The target is a glucosamine/galactosamine-6-phosphate isomerase domain-containing protein from Gammaproteobacteria, possibly just one domain of it.

Target sequence: MSIRDAHIISLIIINKPIATPATSLGGVDTQLLGIGSNGHIGFNEPGTPFDSVTHVVELAPKTRRDNARFFDHVDDVPTHAITMGIAEILAAKEIFIVATGRHKAEIMARLYSSAIDEQLPASALKQHAHLRILVDAEAAELLPTHIKQVL

The site is a set of strands with neighboring helices and loops. A 66-residue minibinder begins with a helix across those strands, a strand of its own paired alongside them, and its tail against the target.

Starting design: MLTREELREIIKILREMVEEHRELNGDYKDNGLDIQIVDKEEFEKRVKKVKKDINFDFDFLELLEQ

Predicted structure:
């Protein structure tokens, strides 16, 4: 069995050789990201430098529990993952963030109002020309009224 | 777990929904963000055709397109 067979998180980052940097061999065309309640993207936690590249991170217990449904047994959930760094995410030609549900409302409001700040990793994406964010009404609950008038 | 084909179909749906939003509202950024509020039922309907139990509370996915 390869690493890919044992770890859904590894499958989610199946282009683990984003270690083959988007800038060296052709771009990563499209990134599809979630956003953590603390603003993380991929597994780049608050404080991660925006020039970061692919690296290994130790997964928090909550992250392991949140992903446990992708494995036959909780003990099969990896303790570490390989993540693209923020610089490599920014090199994608197109980026989508999808956030649904009430538990995303605070982080979406924070992202909206924040300056670009390493303590909020998703804020780095504000500099990307092709970032598209899709939210449902619950995740948009705390956004300004003019954004919420969209059907 | 999403296959590459399933991920491509999800990305296609996201592009379609962005295009639909732009037809209604034009290009729009506010505070550096292009935020689209989608109808939850319609979004889930389209996405569940690709994979029934998909959950968008995920940390990371990517697609390399040729």
């Amino acid at each position: 069995m390869s690493i890919r067979d044992a770890h859904i998180i590894s499958l989610i980052i199946i282009n683990k050789p984003i270690a083959t940097p988007a800038t060296s061999l052709g771009g990563v065309d499209t990134q599809l990201l979630g956003i953590g309640s603390n603003g993380h993207i991929g597994f780049n936690e608050p404080g991660t430098p925006f020039d970061s590249v692919t690296h290994v991170v130790e997964l928090a217990p909550k992250t392991r529990r949140d992903n446990a449904r992708f494995f036959d047994h909780v003990d099969d959930v990896p303790t570490h993952a390989i993540t693209m760094g923020i610089a490599e995410i920014l090199a994608a030609k197109e980026i989508f963030i999808v956030a649904t549900g009430r538990h995303k409302a605070e982080i979406m409001a924070r992202l909206y109002s924040s300056a670009i700040d390493e303590q909020l990793p998703a804020s780095a994406l504000k500099q990307h020309a092709h970032l598209r964010i899709l939210v449902d009404a619950e995740a948009a609950e705390l956004l300004p009224t003019h954004i919420k008038q969209v059907l | 777990m999403l296959t590459r084909e399933e991920l491509r179909e999800i990305i296609k749906i996201l592009r379609e929904m962005v295009e639909e939003h732009r037809e209604l509202n034009g290009d729009y950024k506010d505070n550096g963000l292009d935020i689209q509020i989608v109808d939850k039922e319609e979004f889930e309907k389209r996405v569940k055709k690709v994979k029934k139990d998909i959950n968008f509370d995920f940390d990371f996915l990517e697609l390399l397109e040729q």

Structures and binding effects here are all computed predictions, not measurements, and may be mistaken. Mutations and bare position numbers refer to the binder; residues with three-letter names are the target's unless called the binder's.

## Trial 1: two strands

Q: Position 36 pairs its backbone with Ile133 and Val135 and rests on Leu134, while position 63 makes a backbone hydrogen bond to Thr30. What do Q36V and L63A do?

A: Predicted affinity rises, and this becomes the running best. The valine keeps the pairing without the Leu134 contact, and the alanine trades its bond for contact with Val28. Valine's preference for strands may help, but neither mutation is tested alone.

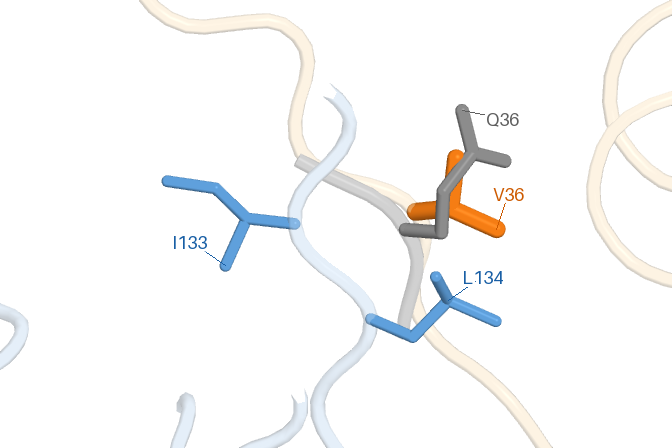
Q36V near target Ile133 and Leu134, with the old side chain gray, the new one orange and target residues blue. These views use one predicted model apiece and draw its polar contacts as dashes; some don't hold up in repeat predictions, and the text doesn't count them.

## Trial 2: two aspartates

Q: The binder's Asp34 leans on Arg132 and pairs with Ile133; its Asp59 has no lasting contact. How do D34L and D59E fare?

A: The design ranks about level, so the running best stays. The leucine leaves Arg132 but preserves the backbone pairing, which may be what matters here. The glutamate finds no stable partner either.

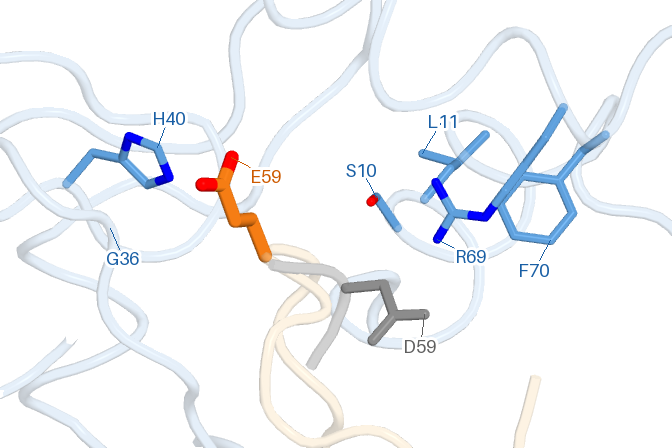
D59E with target His40, Arg69 and Phe70.

## Trial 3: two loop aromatics

Q: The binder's Tyr28 grazes His146 and Ile147. Its Phe60 lies against Leu32 and Leu33, with a backbone bond to Gly34. What follows from Y28S and F60N?

A: Predicted affinity hardly moves, and neither is kept. The binder shifts, the serine has no lasting contact, and the asparagine only brushes Arg69 and Phe70. Both rings appear dispensable.

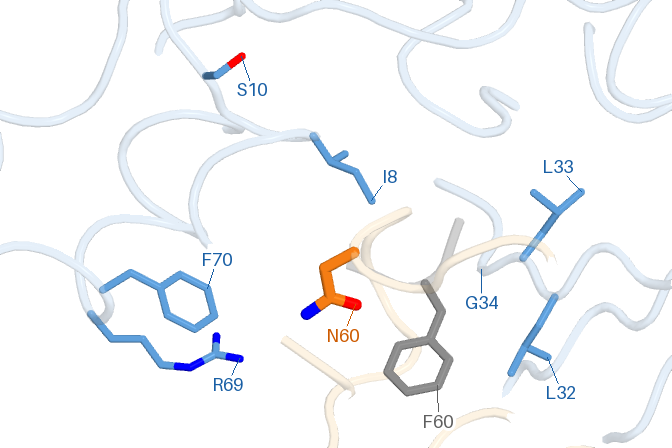
F60N with target Leu32, Leu33, Arg69 and Phe70.

## Trial 4: positions 37 and 40

Q: The binder's Ile37 contacts Ala140, Ile147 and Lys148. Its Lys40 rests on Asp136 and forms a salt bridge with Glu138. What about I37L and K40A?

A: The pair is computed to be unfavorable and is dropped. In a shifted pose, the leucine meets Val135, Asp136 and Lys148, while the alanine scarcely reaches Asp136. Losing a positive charge beside two acids is a plausible cause, as is the altered nonpolar fit.

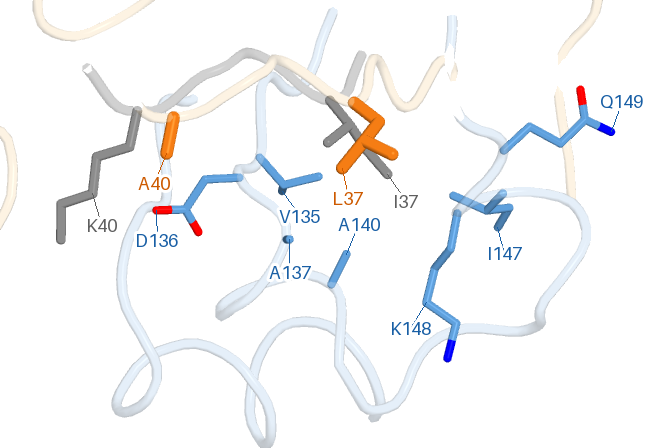
I37L and K40A with target Asp136, Ala140, Ile147 and Lys148.

## Trial 5: positions 31 and 33

Q: The binder's Asn31 hydrogen-bonds to Tyr112 and Lys126, and its Leu33 sits among Leu111, Tyr112, Lys126 and Ile133. How do N31M and L33I compare?

A: They rank about the same and are not adopted. The methionine makes no lasting contact, while the isoleucine touches Lys126, Leu131 and Ile133. The binder's Ile35 picks up Tyr112, so nonpolar contact may offset the lost bonds.

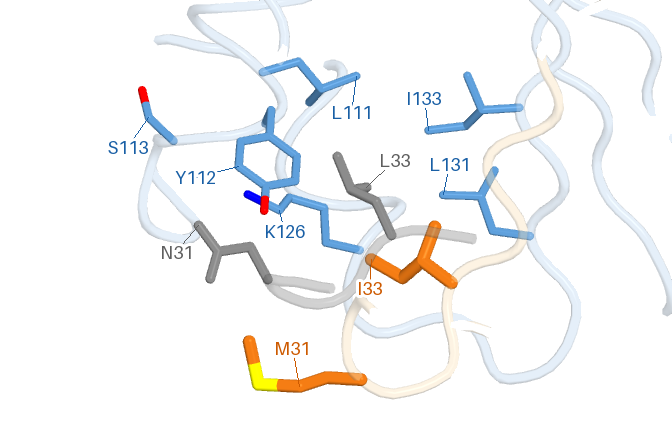
L33I and N31M with target Leu111, Tyr112, Lys126 and Ile133.

## Trial 6: positions 22 and 58

Q: The binder's Arg22 is near the like-charged Arg132, and its Phe58 lies on Asp66 and Arg69. What is the effect of R22A and F58L?

A: The model sees little difference, leaving the running best in place. The alanine removes the repulsion, and the binder's Asp34 forms a salt bridge with Arg132, but the leucine only skims the ring's former partners. These effects may cancel, or all be small.

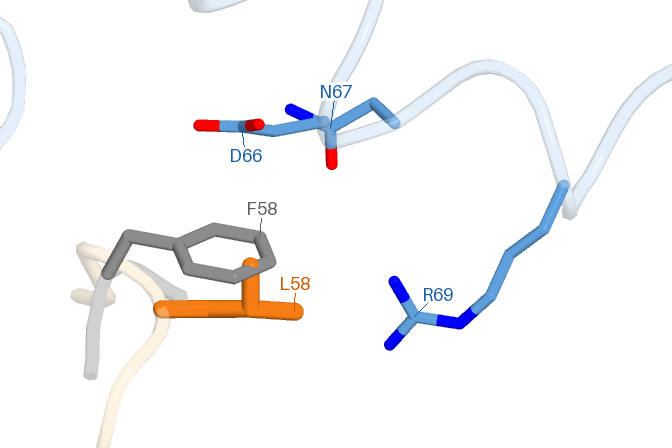
F58L with target Asp66, Asn67 and Arg69.

## Trial 7: positions 56 and 64

Q: The binder's Phe56 covers Val98, and its Leu64 pairs through the backbone with Asp29 and Thr30. Where do F56K and L64I lead?

A: They are predicted to destabilize the complex and are discarded. The lysine has no stable partner, and the binder moves, bringing the isoleucine to Leu32, Gly34 and Val98. A charge probably suits this nonpolar patch poorly, though the rearranged tail could also be responsible.

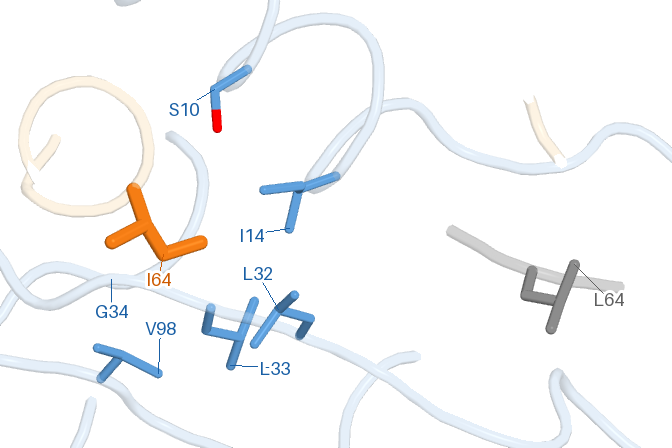
L64I near target Leu32, Gly34 and Val98, with the old binder overlaid on the new pose.

## Trial 8: positions 34 and 60

Q: Position 34 touches Arg132 and pairs with Ile133; position 60 touches Leu32 and Leu33 and pairs with Gly34. What happens with D34V and F60I?

A: Predicted affinity holds steady, and the running best stands. The valine retains both interactions, whereas the isoleucine keeps only the backbone bond. Neither original side chain seems essential.

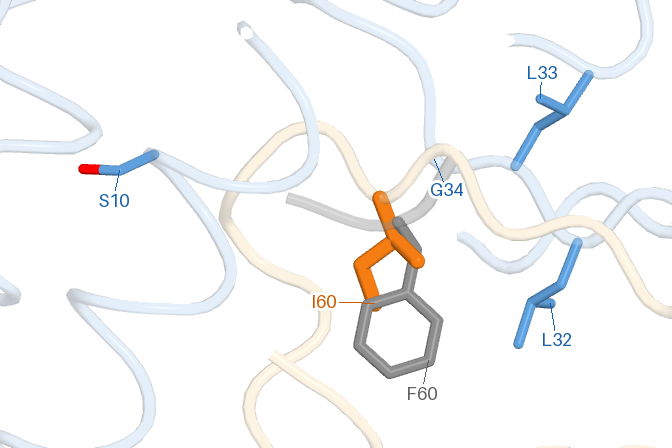
F60I with target Leu32, Leu33 and Gly34.

## Trial 9: positions 60 and 61

Q: Next to the binder's Phe60, with its contacts at Leu32, Leu33 and Gly34, its Leu61 nestles against Leu33, Gly42 and Ile89. How do F60Q and L61I rank?

A: About level, so they are set aside. The glutamine just brushes Leu32 and Gly34, while the isoleucine adds Met84 to the leucine's contacts. A small gain could be masking a small loss.

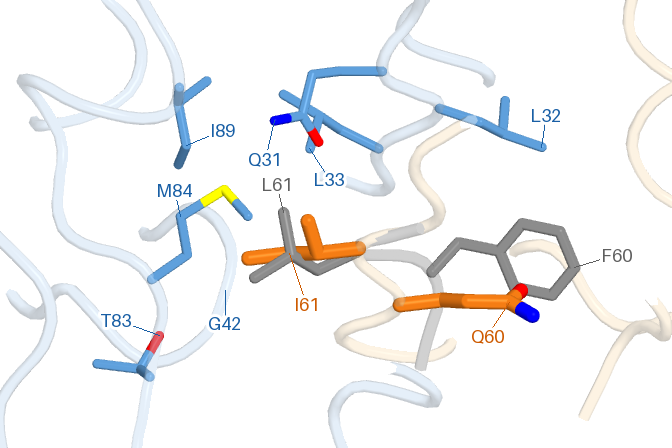
L61I and F60Q with target Leu32, Leu33, Met84 and Ile89.

## Trial 10: positions 40 and 65

Q: The binder's Lys40 meets Asp136 and Glu138, and its Glu65 touches Val28. What do K40Y and E65D bring?

A: Predicted affinity falls sharply, and both are rejected. The pose changes, putting the tyrosine on Thr100 and the aspartate in a salt bridge with Lys104, while the binder's Phe43 leaves Val98. As in trial 4, removing the lysine from its acidic partners may be costly.

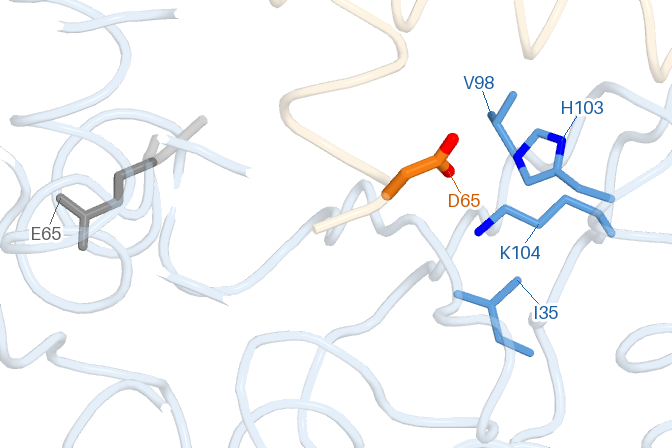
E65D near target His103 and Lys104, with the old binder overlaid on the new pose.

## Trial 11: positions 61 and 62

Q: The binder's Leu61 contacts Leu33, Gly42 and Ile89, and its Glu62 pairs with the backbone of Leu32. What comes of L61I and E62Q?

A: This design ranks higher and becomes the running best. The isoleucine adds Gln31 and Met84, the glutamine keeps the pairing, and the binder's Phe58 settles onto Leu32 and Leu33. Fuller packing and one less charge may both help. L61I brought no net gain alongside F60Q, so it cannot take sole credit.

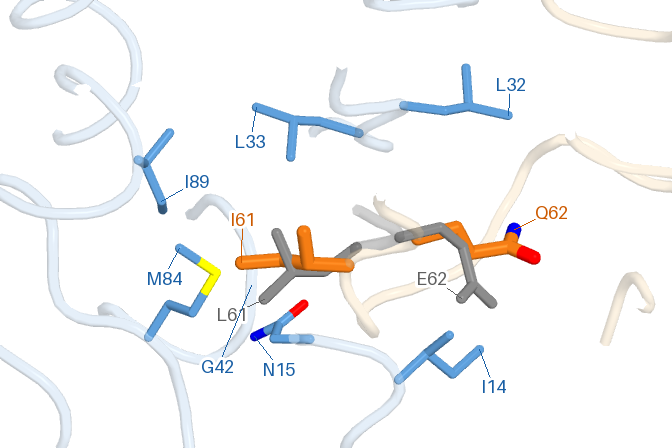
L61I and E62Q with target Leu32, Leu33, Met84 and Ile89.

## Trial 12: positions 14 and 61

Q: The binder's Leu14 sits on Phe96, Val98 and Leu134, and its Ile61 on Gln31, Leu33, Gly42, Met84 and Ile89. What is predicted for L14A and I61L?

A: The design is far less likely to bind, by the model, and is dropped. The alanine no longer reaches Val98, and in a shifted pose the leucine merely grazes Leu33 and Gly34. Two nonpolar anchors seem to loosen together.

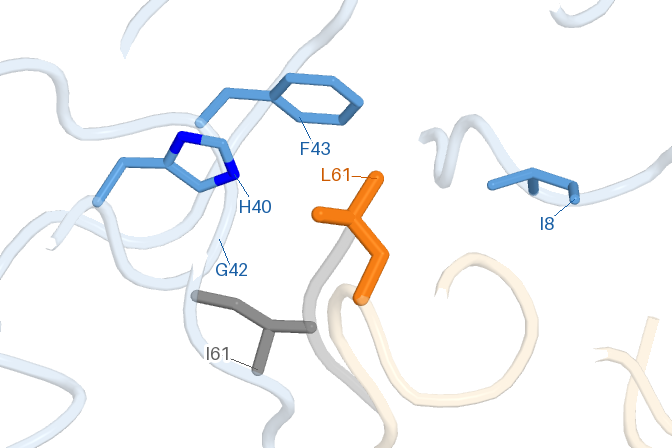
I61L near target His40, Gly42 and Phe43, with the old binder overlaid on the new pose.

## Trial 13: positions 33 and 65

Q: The binder's Leu33 touches Leu111, Tyr112, Lys126 and Ile133; its Glu65 now rests on Lys16. How do L33H and E65Q perform?

A: The design ranks lower, so the running best remains. The histidine bonds to the Lys126 backbone and touches Leu131 but loses the other three partners. The glutamine moves to Ile13, Ile14 and Val28. Since isoleucine was tolerated at 33, a polar ring may fit badly there, though E65Q could contribute.

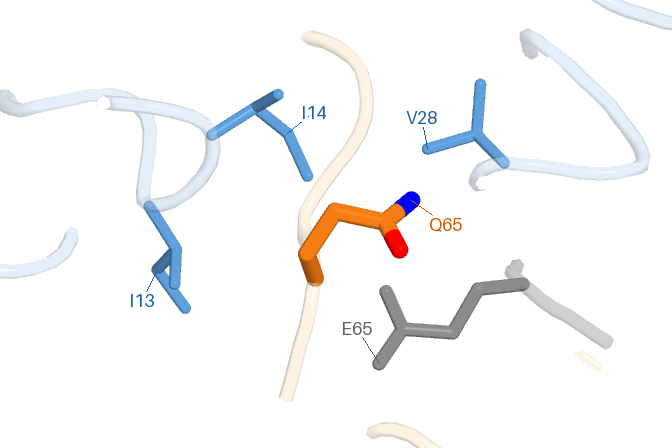
E65Q near target Ile13, Ile14 and Val28, with the old binder overlaid on the new pose.

## Trial 14: positions 34 and 64

Q: The binder's Asp34 lies against Arg132 and pairs with Ile133, and its Leu64 pairs with Asp29 and Thr30. What about D34R and L64M?

A: Predicted affinity is essentially unchanged, and neither is retained. The pose shifts, and the methionine meets Val28 and Met84. The arginine keeps the pairing and bonds to the Ala129 backbone, perhaps offsetting repulsion from Arg132.

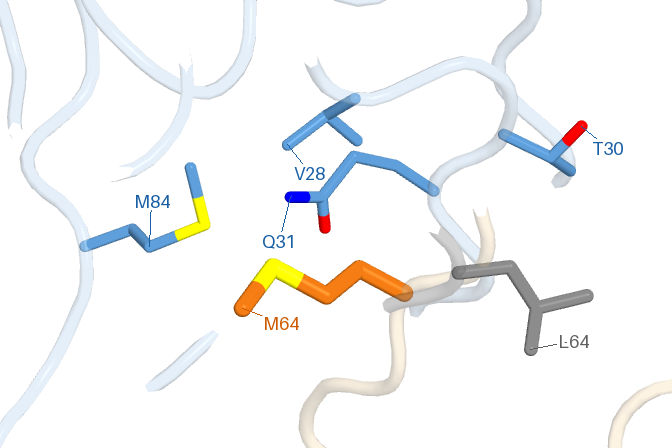
L64M near target Val28 and Met84, with the old binder overlaid on the new pose.

## Trial 15: positions 14 and 62

Q: The binder's Leu14 spans Phe96, Val98 and Leu134, while its Gln62 pairs with Leu32. How do L14A and Q62F turn out?

A: They are computed to be unfavorable and are not kept. The phenylalanine holds the pairing and adds side-chain contact with Leu32, but the alanine again falls short of Val98. That gap is the likelier cause.

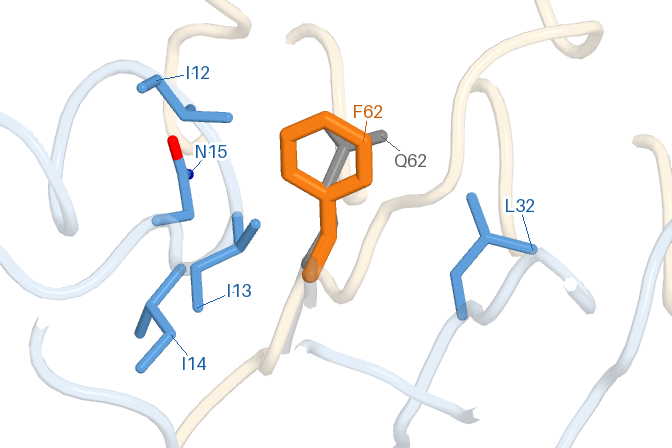
Q62F with target Ile13, Ile14 and Leu32.

## Trial 16: one helix face

Q: A turn beyond the binder's Leu14, which covers Phe96, Val98 and Leu134, its Val18 touches Arg132 and Leu134. What do L14A and V18A do?

A: Predicted affinity falls, and the running best holds. The binder shifts, and both alanines lose Leu134, leaving only Phe96 for position 14 and Arg132 for 18. Every design with L14A has ranked lower, suggesting that bulk matters there, although it is never tested alone.

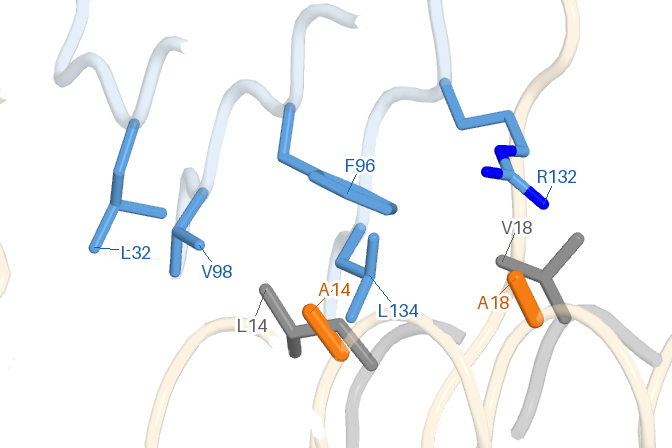
L14A and V18A with target Phe96, Val98, Arg132 and Leu134.

## Trial 17: positions 36 and 65

Q: The binder's Val36 pairs with Ile133 and Val135, and its Glu65 touches Lys16. What results from V36T and E65D?

A: The ranking is similar, and neither is adopted. Threonine, branched like valine, keeps the pairing and touches Leu134. The aspartate forms a salt bridge with Lys16 but nears the like-charged Asp29. Its tolerance here points toward K40Y as the problem in trial 10, though the backgrounds differ.

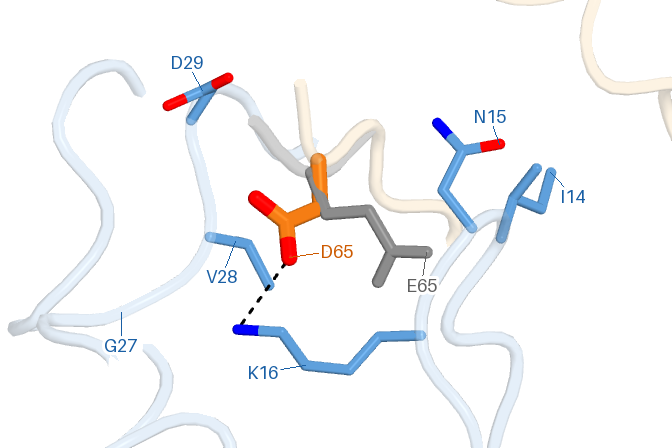
E65D with target Lys16, Val28 and Asp29.

## What the target wants

The overall best comes from trial 11. It carries Q36V, L63A, L61I and E62Q, and ranks far above the start, with a confidently predicted interface.

Final design: MLTREELREIIKILREMVEEHRELNGDYKDNGLDIVIVDKEEFEKRVKKVKKDINFDFDFIQALEQ

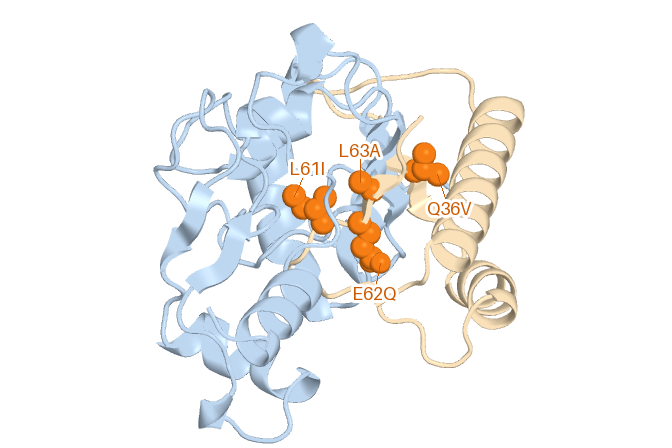
The whole final complex, with the target pale blue, the binder pale orange and side chains that differ from the start as orange spheres.

Mutations came in pairs, so preferences at single positions are inferences. The predictions favor a binder strand paired with Ile133 and Val135, with valine or threonine at 36 and isoleucine at 37. They favor nonpolar cover for Phe96, Val98 and Leu134 from binder positions 14, 18 and 56, an aliphatic residue at 33 near Leu111, and lysine at 40 facing Asp136 and Glu138. In the tail, they favor isoleucine at 61 against Leu33, Met84 and Ile89, together with glutamine at 62.

Binder positions 34 and 60 accept varied side chains. The changes to avoid, by these predictions, are shrinking position 14, putting a charge at 56 or a polar ring at 33, and removing the positive charge at 40.